Fitting a nanobody to a charged helical surface

A surface rich in glutamate, arginine and lysine is awkward to bind. Its side chains are flexible and well hydrated, so a binder must replace the water it displaces with good polar partners, keep like charges apart, and find what nonpolar surface it can. Here such a site lies on a largely helical part of an S-adenosyl-L-homocysteine hydrolase NAD binding domain-containing protein.

The target sequence is MAASKPAFKVADIGLAEFGRKEIIIAENEMPGLMAMREKYGPSKPLKGARIAGCLHMTIQTAVLIETLVELGAEVQWSSCNIFSTQDHAAAAIAAAGVPVYAWKGETDEEYEWCIEQVS

The starting nanobody is QVQLQESGGGLVQAGGSLRLSCAASGGTSGILTTGWFRQAPGKEREFVAASRRSGRTTYYADSVRGRFTISRDNAKNTVYLEMNSLKPEDTAVYYCAASLLITADVEDEKNYKFWGQGTQVTVSS

Structure prediction before any mutation:
Amino acid sequence: MAASKPAFKVADIGLAEFGRKEIIIAENEMPGLMAMREKYGPSKPLKGARIAGCLHMTIQTAVLIETLVELGAEVQWSSCNIFSTQDHAAAAIAAAGVPVYAWKGETDEEYEWCIEQVS
Amino acid sequence: QVQLQESGGGLVQAGGSLRLSCAASGGTSGILTTGWFRQAPGKEREFVAASRRSGRTTYYADSVRGRFTISRDNAKNTVYLEMNSLKPEDTAVYYCAASLLITADVEDEKNYKFWGQGTQVTVSS
Repeated sequence: MAASKPAFKVADIGLAEFGRKEIIIAENEMPGLMAMREKYGPSKPLKGARIAGCLHMTIQTAVLIETLVELGAEVQWSSCNIFSTQDHAAAAIAAAGVPVYAWKGETDEEYEWCIEQVS
Repeated sequence: QVQLQESGGGLVQAGGSLRLSCAASGGTSGILTTGWFRQAPGKEREFVAASRRSGRTTYYADSVRGRFTISRDNAKNTVYLEMNSLKPEDTAVYYCAASLLITADVEDEKNYKFWGQGTQVTVSS
């Protein structure tokens, strides 16, 4: 039996509640994505898609990720930059059940490891 | 930590209407989905309806679509199930449930971590 990868890895999962509050605020500022969830969410147009993303793990990216999930995609995420991650965004997305491998201040080796997890 | 309390059940004649409430307390900011399930005597519990916290997305079982409406009052941390055109087949204990997961299938009860105690709805012919 091979060891499985962890379901997520973030700096501090305890930041999830703070991250969730920030995501809720950001949703009000991103009406295009929220309209897509309302119009297309029930039909699940991305059902069967597996999306591995590598973009700055920020609150705005978290809204995008949750939109993709609402449209039916299976999503995994890592940061594309060792300094750009907002740790509370990563925590909130991980707590909502999305595999996320990202934290601010990763070493180069940790960054490579995170990217390997989303392949 | 999350606590859910249903109310609004009762006895109603066929063709009538009833509104159920699900009030949430505790650490409610993490609730991403609130669902209603029901269990008739001798039957397995079945999905009725669900509401995502954001995006105004709602889901309905085929047996209730067009007759039941789920809605939400975020200021009161309360989700409602408006039940119209009730049939004797709607007789069941109705349960409110909450999920912290956005990735979860809203119809699968295994994805709901927190459950209320249930409220009885009885529809007489």

Residues are numbered sequentially along each chain, not by an antibody scheme. All structures and binding outcomes here are computer predictions, not measurements. Each variant is built on the best design so far, the baseline, and compared with it.

The first variant has tyrosine in place of Ser29 in CDR1 and valine in place of Ile102 in CDR3. Ser29 only grazes the target, while Ile102 packs against target Glu66, Val69, Glu70 and Ala96 and forms a backbone hydrogen bond with Ala96. The variant is a better predicted binder and becomes the baseline. Tyr29 rests on target Lys21, and Val102 keeps the old contacts except Glu70. Binder Tyr59 loses its hydrogen bonds, but binder Arg52 no longer crowds target Lys44. The new packing and eased repulsion may both help.

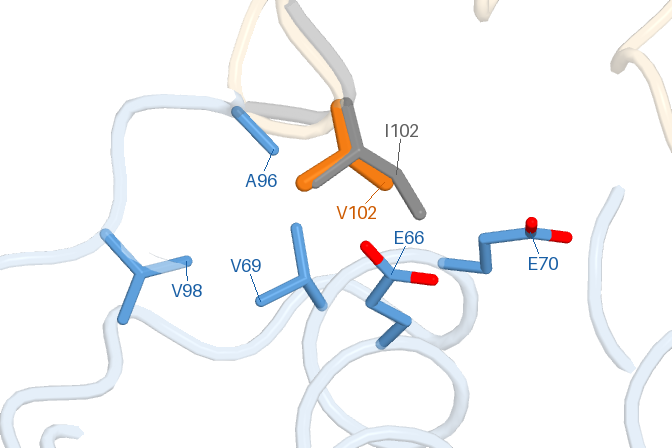
Valine (orange, new) in place of Ile102 (gray, old), with target Glu66, Val69, Glu70 and Ala96 in blue. In every panel, a dashed line is a polar contact in that particular model; some don't hold up in repeat predictions, and the text doesn't count them.

Next come tyrosine in place of Gly55 in CDR2 and asparagine in place of Ala104 in CDR3, where neither old residue has a steady contact. This is a far poorer predicted binder. The new side chains find no partners, and binder Thr57 loses its hold on target Arg37 and Pro42, suggesting that CDR2 is disturbed for no return.

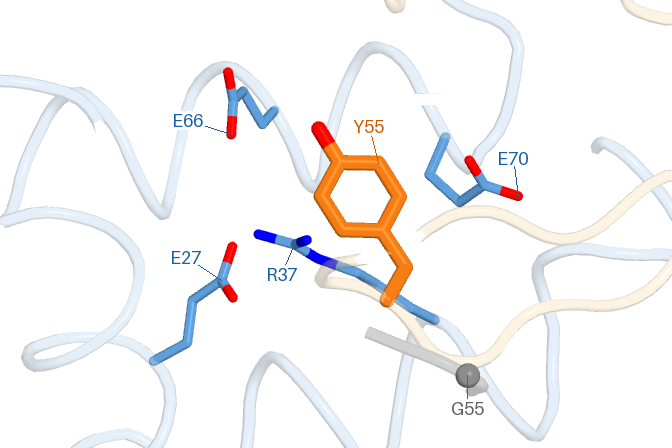
Tyrosine in place of Gly55 near target Arg37 and Glu70, with the old binder laid onto the new pose.

Tyrosine in place of Gly55 is now paired with serine in place of Thr57. The threonine hydrogen-bonds to target Glu70 and the Arg37 backbone, and packs on Gly41 and Pro42. A far poorer predicted binder results. Tyr55 lies against Arg37 and Glu70, and binder Tyr59 bonds to Glu70, but Ser57 has no steady contact. Threonine's methyl group may help seat this part of the loop.

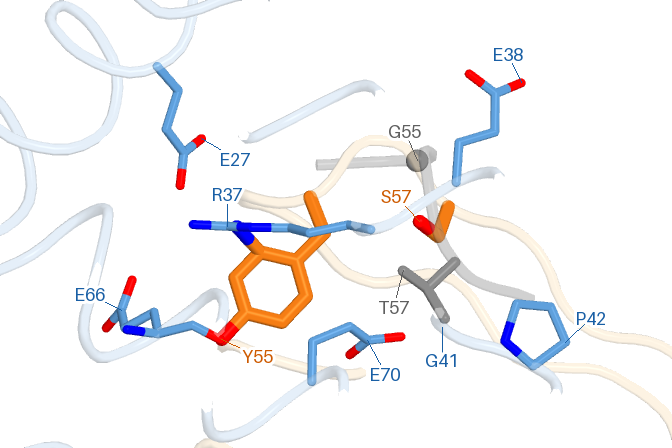
Tyrosine in place of Gly55 and serine in place of Thr57, beside target Arg37, Gly41, Pro42 and Glu70.

Another variant combines serine in place of Thr57, asparagine in place of Ala104, and aspartate in place of Leu100, a CDR3 residue that brushes target Ala95 and Ala96. It is a poorer predicted binder. Asp100 remains marginal and Asn104 has no partner. Binder Tyr59 gains a bond to target Lys44, but Ser57 keeps only the Glu70 hydrogen bond, again pointing to the lost threonine contacts.

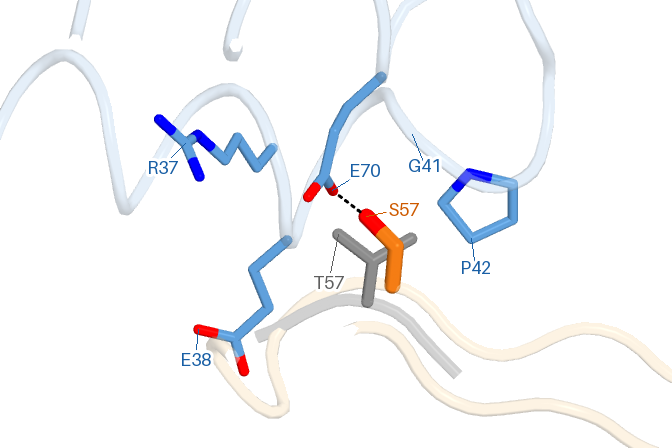
Serine in place of Thr57, with target Arg37, Gly41, Pro42 and Glu70.

Now take lysine in place of Arg52, tyrosine in place of Gly55 and serine in place of Asp108. Of the old residues, only Arg52 has a steady contact, packing on target Glu70. The combination is a better predicted binder, and all three edits are carried forward. Lys52 forms a salt bridge with Glu70, while Tyr55 packs on Arg37, Glu38 and Glu70 and hydrogen-bonds to Glu70. Binder Ser54 gains a bond to Arg37, a few other contacts are traded, and Ser108 makes none. Perhaps the slimmer lysine lets the tyrosine share Glu70, though no edit is isolated.

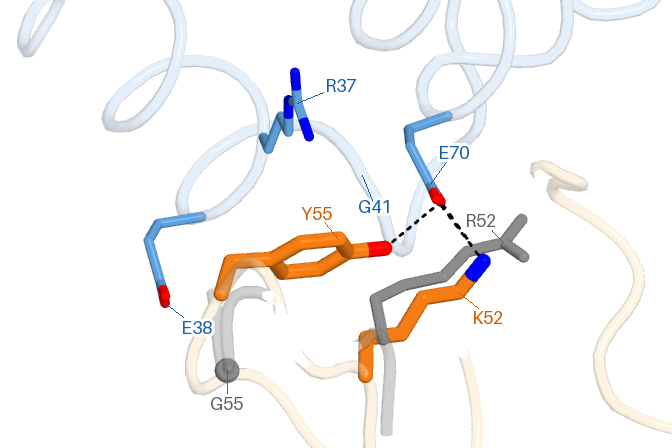
Lysine in place of Arg52 and tyrosine in place of Gly55, with target Arg37, Glu38 and Glu70.

Consider glycine in place of both Leu32 and Thr103. Leu32, in CDR1, packs on target Arg20, and Thr103 lightly touches Val69 and Glu70. The variant is a much poorer predicted binder. Gly103 gains a backbone bond to Glu70, but the Arg20 contact goes, as do hydrogen bonds from binder Ser54, Tyr55 and Thr57. Glycine removes bulk and frees the backbone, which may unsettle the neighbouring loop.

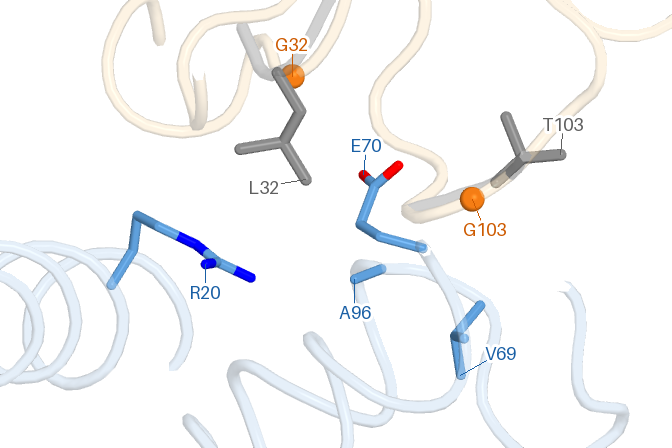
Glycine in place of Leu32 and Thr103, near target Arg20, Val69 and Glu70.

The next edits are arginine in place of Lys52, the salt-bridge partner of target Glu70, and isoleucine in place of the lightly engaged Thr103. Together they give a far poorer predicted binder. Arg52 keeps the bridge but sits near the like charge of target Lys44, and Ile103 only grazes Val69. Binder Leu32 and Leu101 gain packing on Ala96, yet Tyr55 loses Arg37 and Glu70. This fits the idea that arginine's broader head suits the tyrosine less well.

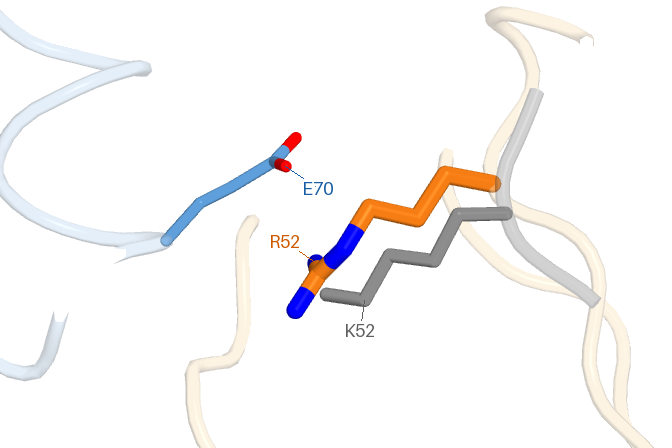
Arginine in place of Lys52, beside target Glu70.

Within CDR2, try tryptophan in place of Arg53 and glutamate in place of Tyr55. Arg53 lies near target Arg20, packs on Ile24 and forms a salt bridge with Glu27, while Tyr55 spans Arg37, Glu38 and Glu70. This variant is a far poorer predicted binder, with no reliable pose from which to read contacts. Tryptophan cannot keep the salt bridge, and Glu55 would probably face two acidic residues.

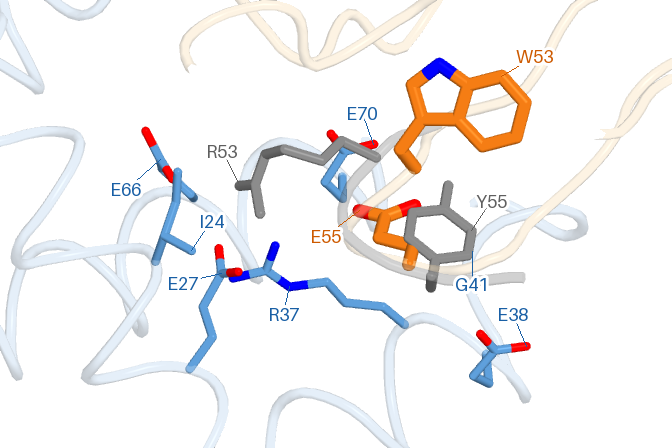
Tryptophan in place of Arg53 and glutamate in place of Tyr55, laid onto the baseline pose near target Glu27, Glu38 and Glu70.

Valine in place of Ser54 comes with methionine in place of Leu101. The serine hydrogen-bonds to target Arg37, and the leucine skims Ala95, Ala96 and Gly97. The outcome is a much poorer predicted binder whose placement is uncertain. Valine lacks a hydroxyl to offer Arg37, a plausible cost, though methionine may contribute.

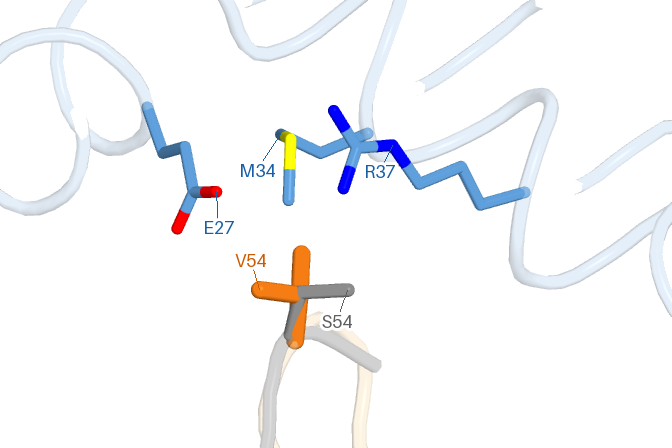
Valine in place of Ser54, laid onto the baseline pose near target Met34 and Arg37.

Two reversions follow, glycine in place of Tyr55 and isoleucine in place of Val102. The tyrosine covers target Arg37, Glu38 and Glu70, and the valine here packs on Glu66, Val69, Glu70 and Ala96. The pair makes a poorer predicted binder. Ile102 matches the valine's contacts, but Gly55 makes none, the Lys52 salt bridge breaks, and binder Arg56 and Thr57 lose bonds to Glu38. The tyrosine therefore seems to support the network around it.

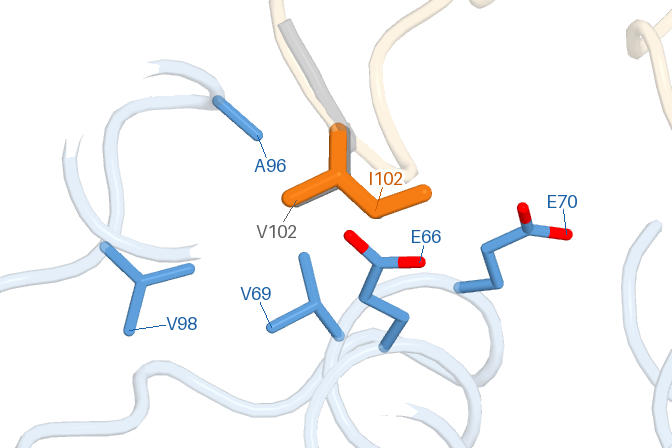
Isoleucine in place of Val102, against target Glu66, Val69, Glu70 and Ala96.

Now come isoleucine in place of Arg53, lysine in place of Ser54 and asparagine in place of Ala104. Arg53 and Ser54 engage target Glu27 and Arg37, and in this baseline Ala104 packs on Lys44 and bonds to it through the backbone. The variant is a far poorer predicted binder and finds no convincing pose. Losing the Glu27 salt bridge while putting a positive charge beside Arg37 is a likely cause.

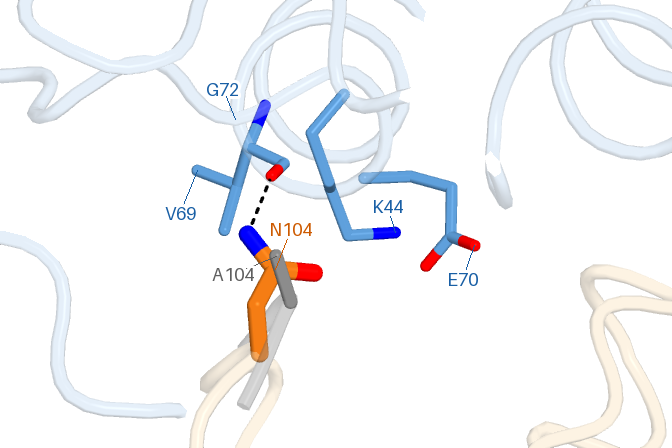
Asparagine in place of Ala104, near target Lys44, Glu70 and Gly72.

In CDR3, take phenylalanine in place of both Leu101 and Val102, with serine in place of Thr103. Val102 sits against target Glu66, Val69, Glu70 and Ala96, while its neighbours touch only lightly. This too is a far poorer predicted binder, and it cannot be placed reliably. A spot that accepts valine or isoleucine may be too tight for an aromatic ring.

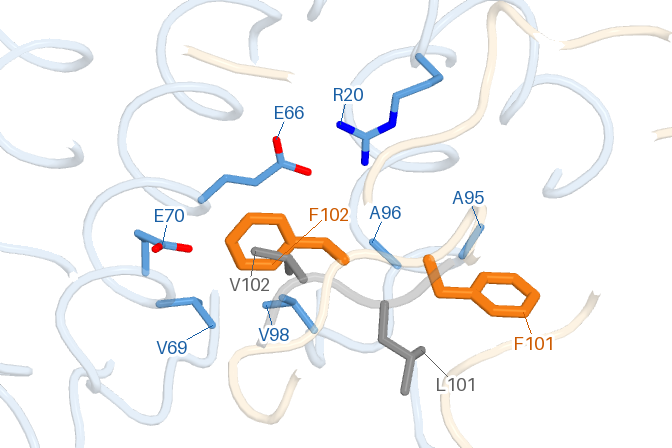
Phenylalanine in place of Leu101 and Val102, near target Glu66, Val69 and Ala96.

The following variant has phenylalanine in place of Tyr29, threonine in place of Arg56 and proline in place of Leu100. Tyr29 rests on target Lys21, the Arg56 backbone bonds to Glu38, and Leu100 is marginal. It is a poorer predicted binder. Yet Phe29 adds packing on Ile24, Thr56 adds a hydrogen bond to Glu38, and Pro100 stays marginal, so the contacts do not explain the decline.

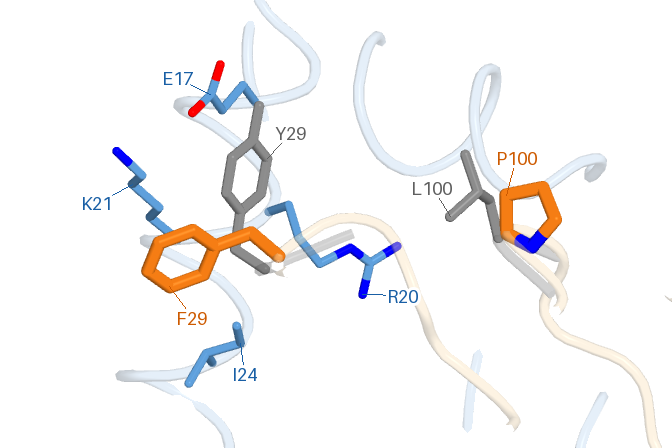
Phenylalanine in place of Tyr29 and proline in place of Leu100, with target Arg20, Lys21 and Ile24.

Next are leucine in place of Tyr29, which lies on target Lys21, and lysine in place of Arg53, which meets Ile24 and Glu27. The result is a much poorer predicted binder with no dependable pose. Charge is preserved, so arginine's reach and shape may matter, or the lost aromatic ring may be responsible.

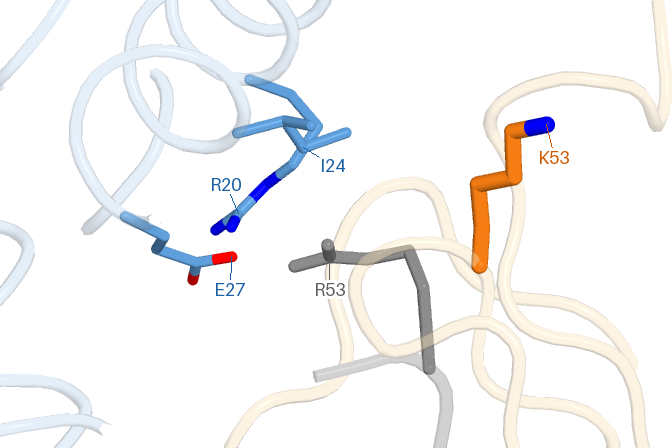
Lysine in place of Arg53, near target Arg20, Ile24 and Glu27.

Consider aspartate in place of Leu100, which brushes target Ala95 and Ala96, with asparagine in place of Ala104, which contacts Lys44. This variant is a better predicted binder and becomes the baseline. Asp100 remains marginal, but Asn104 hydrogen-bonds to the backbones of Gly41 and Glu70 and packs on Lys44, Glu70 and Gly72. An amide suits exposed backbone groups, making it the likelier contributor. The same pair fared poorly alongside Ser57 on the earlier baseline, so its value appears to depend on context.

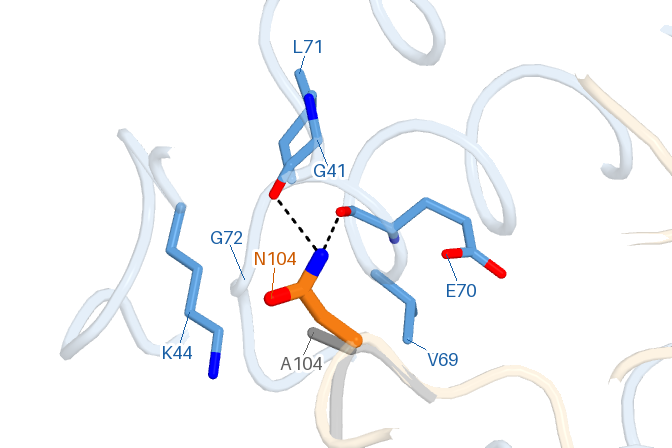
Asparagine in place of Ala104, with target Gly41, Lys44, Glu70 and Gly72.

This last baseline is the best design overall, a far better predicted binder than the start, with a confidently modelled interface. Its sequence is QVQLQESGGGLVQAGGSLRLSCAASGGTYGILTTGWFRQAPGKEREFVAASKRSYRTTYYADSVRGRFTISRDNAKNTVYLEMNSLKPEDTAVYYCAASDLVTNDVESEKNYKFWGQGTQVTVSS

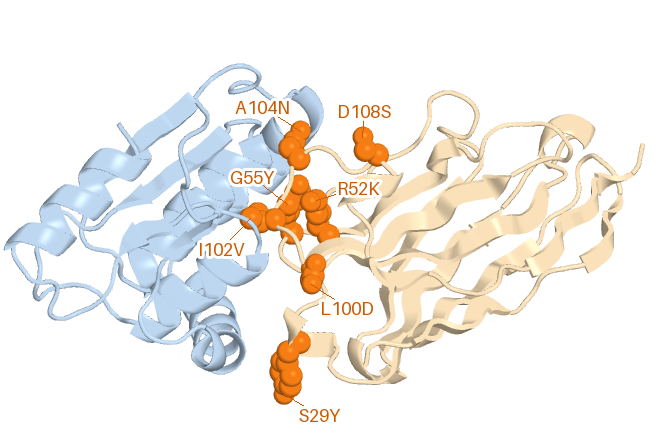
The final complex, with the target pale blue, the binder pale orange and side chains that differ from the start as orange spheres.

The predictions favor a binder organized around target Glu70, with binder Lys52 supplying a salt bridge and Tyr55 a ring and a hydroxyl. Nearby, they favor arginine at binder position 53 for target Glu27 and Ile24, a small hydroxyl at 54 for Arg37, and threonine at 57 for Pro42 and the adjacent backbone. In CDR3 they favor a compact branched side chain at 102 against target Val69 and Ala96 and, with this CDR2 in place, an amide at 104 for exposed backbone. Binder Tyr29 and Leu32 cover the nonpolar stems of target Lys21 and Arg20. Because edits came in groups, the cautions are inferences: avoid like charges facing target Arg37, Lys44 or Glu70, aromatic bulk at binder positions 101 and 102, and trimming side chains that seat the loops.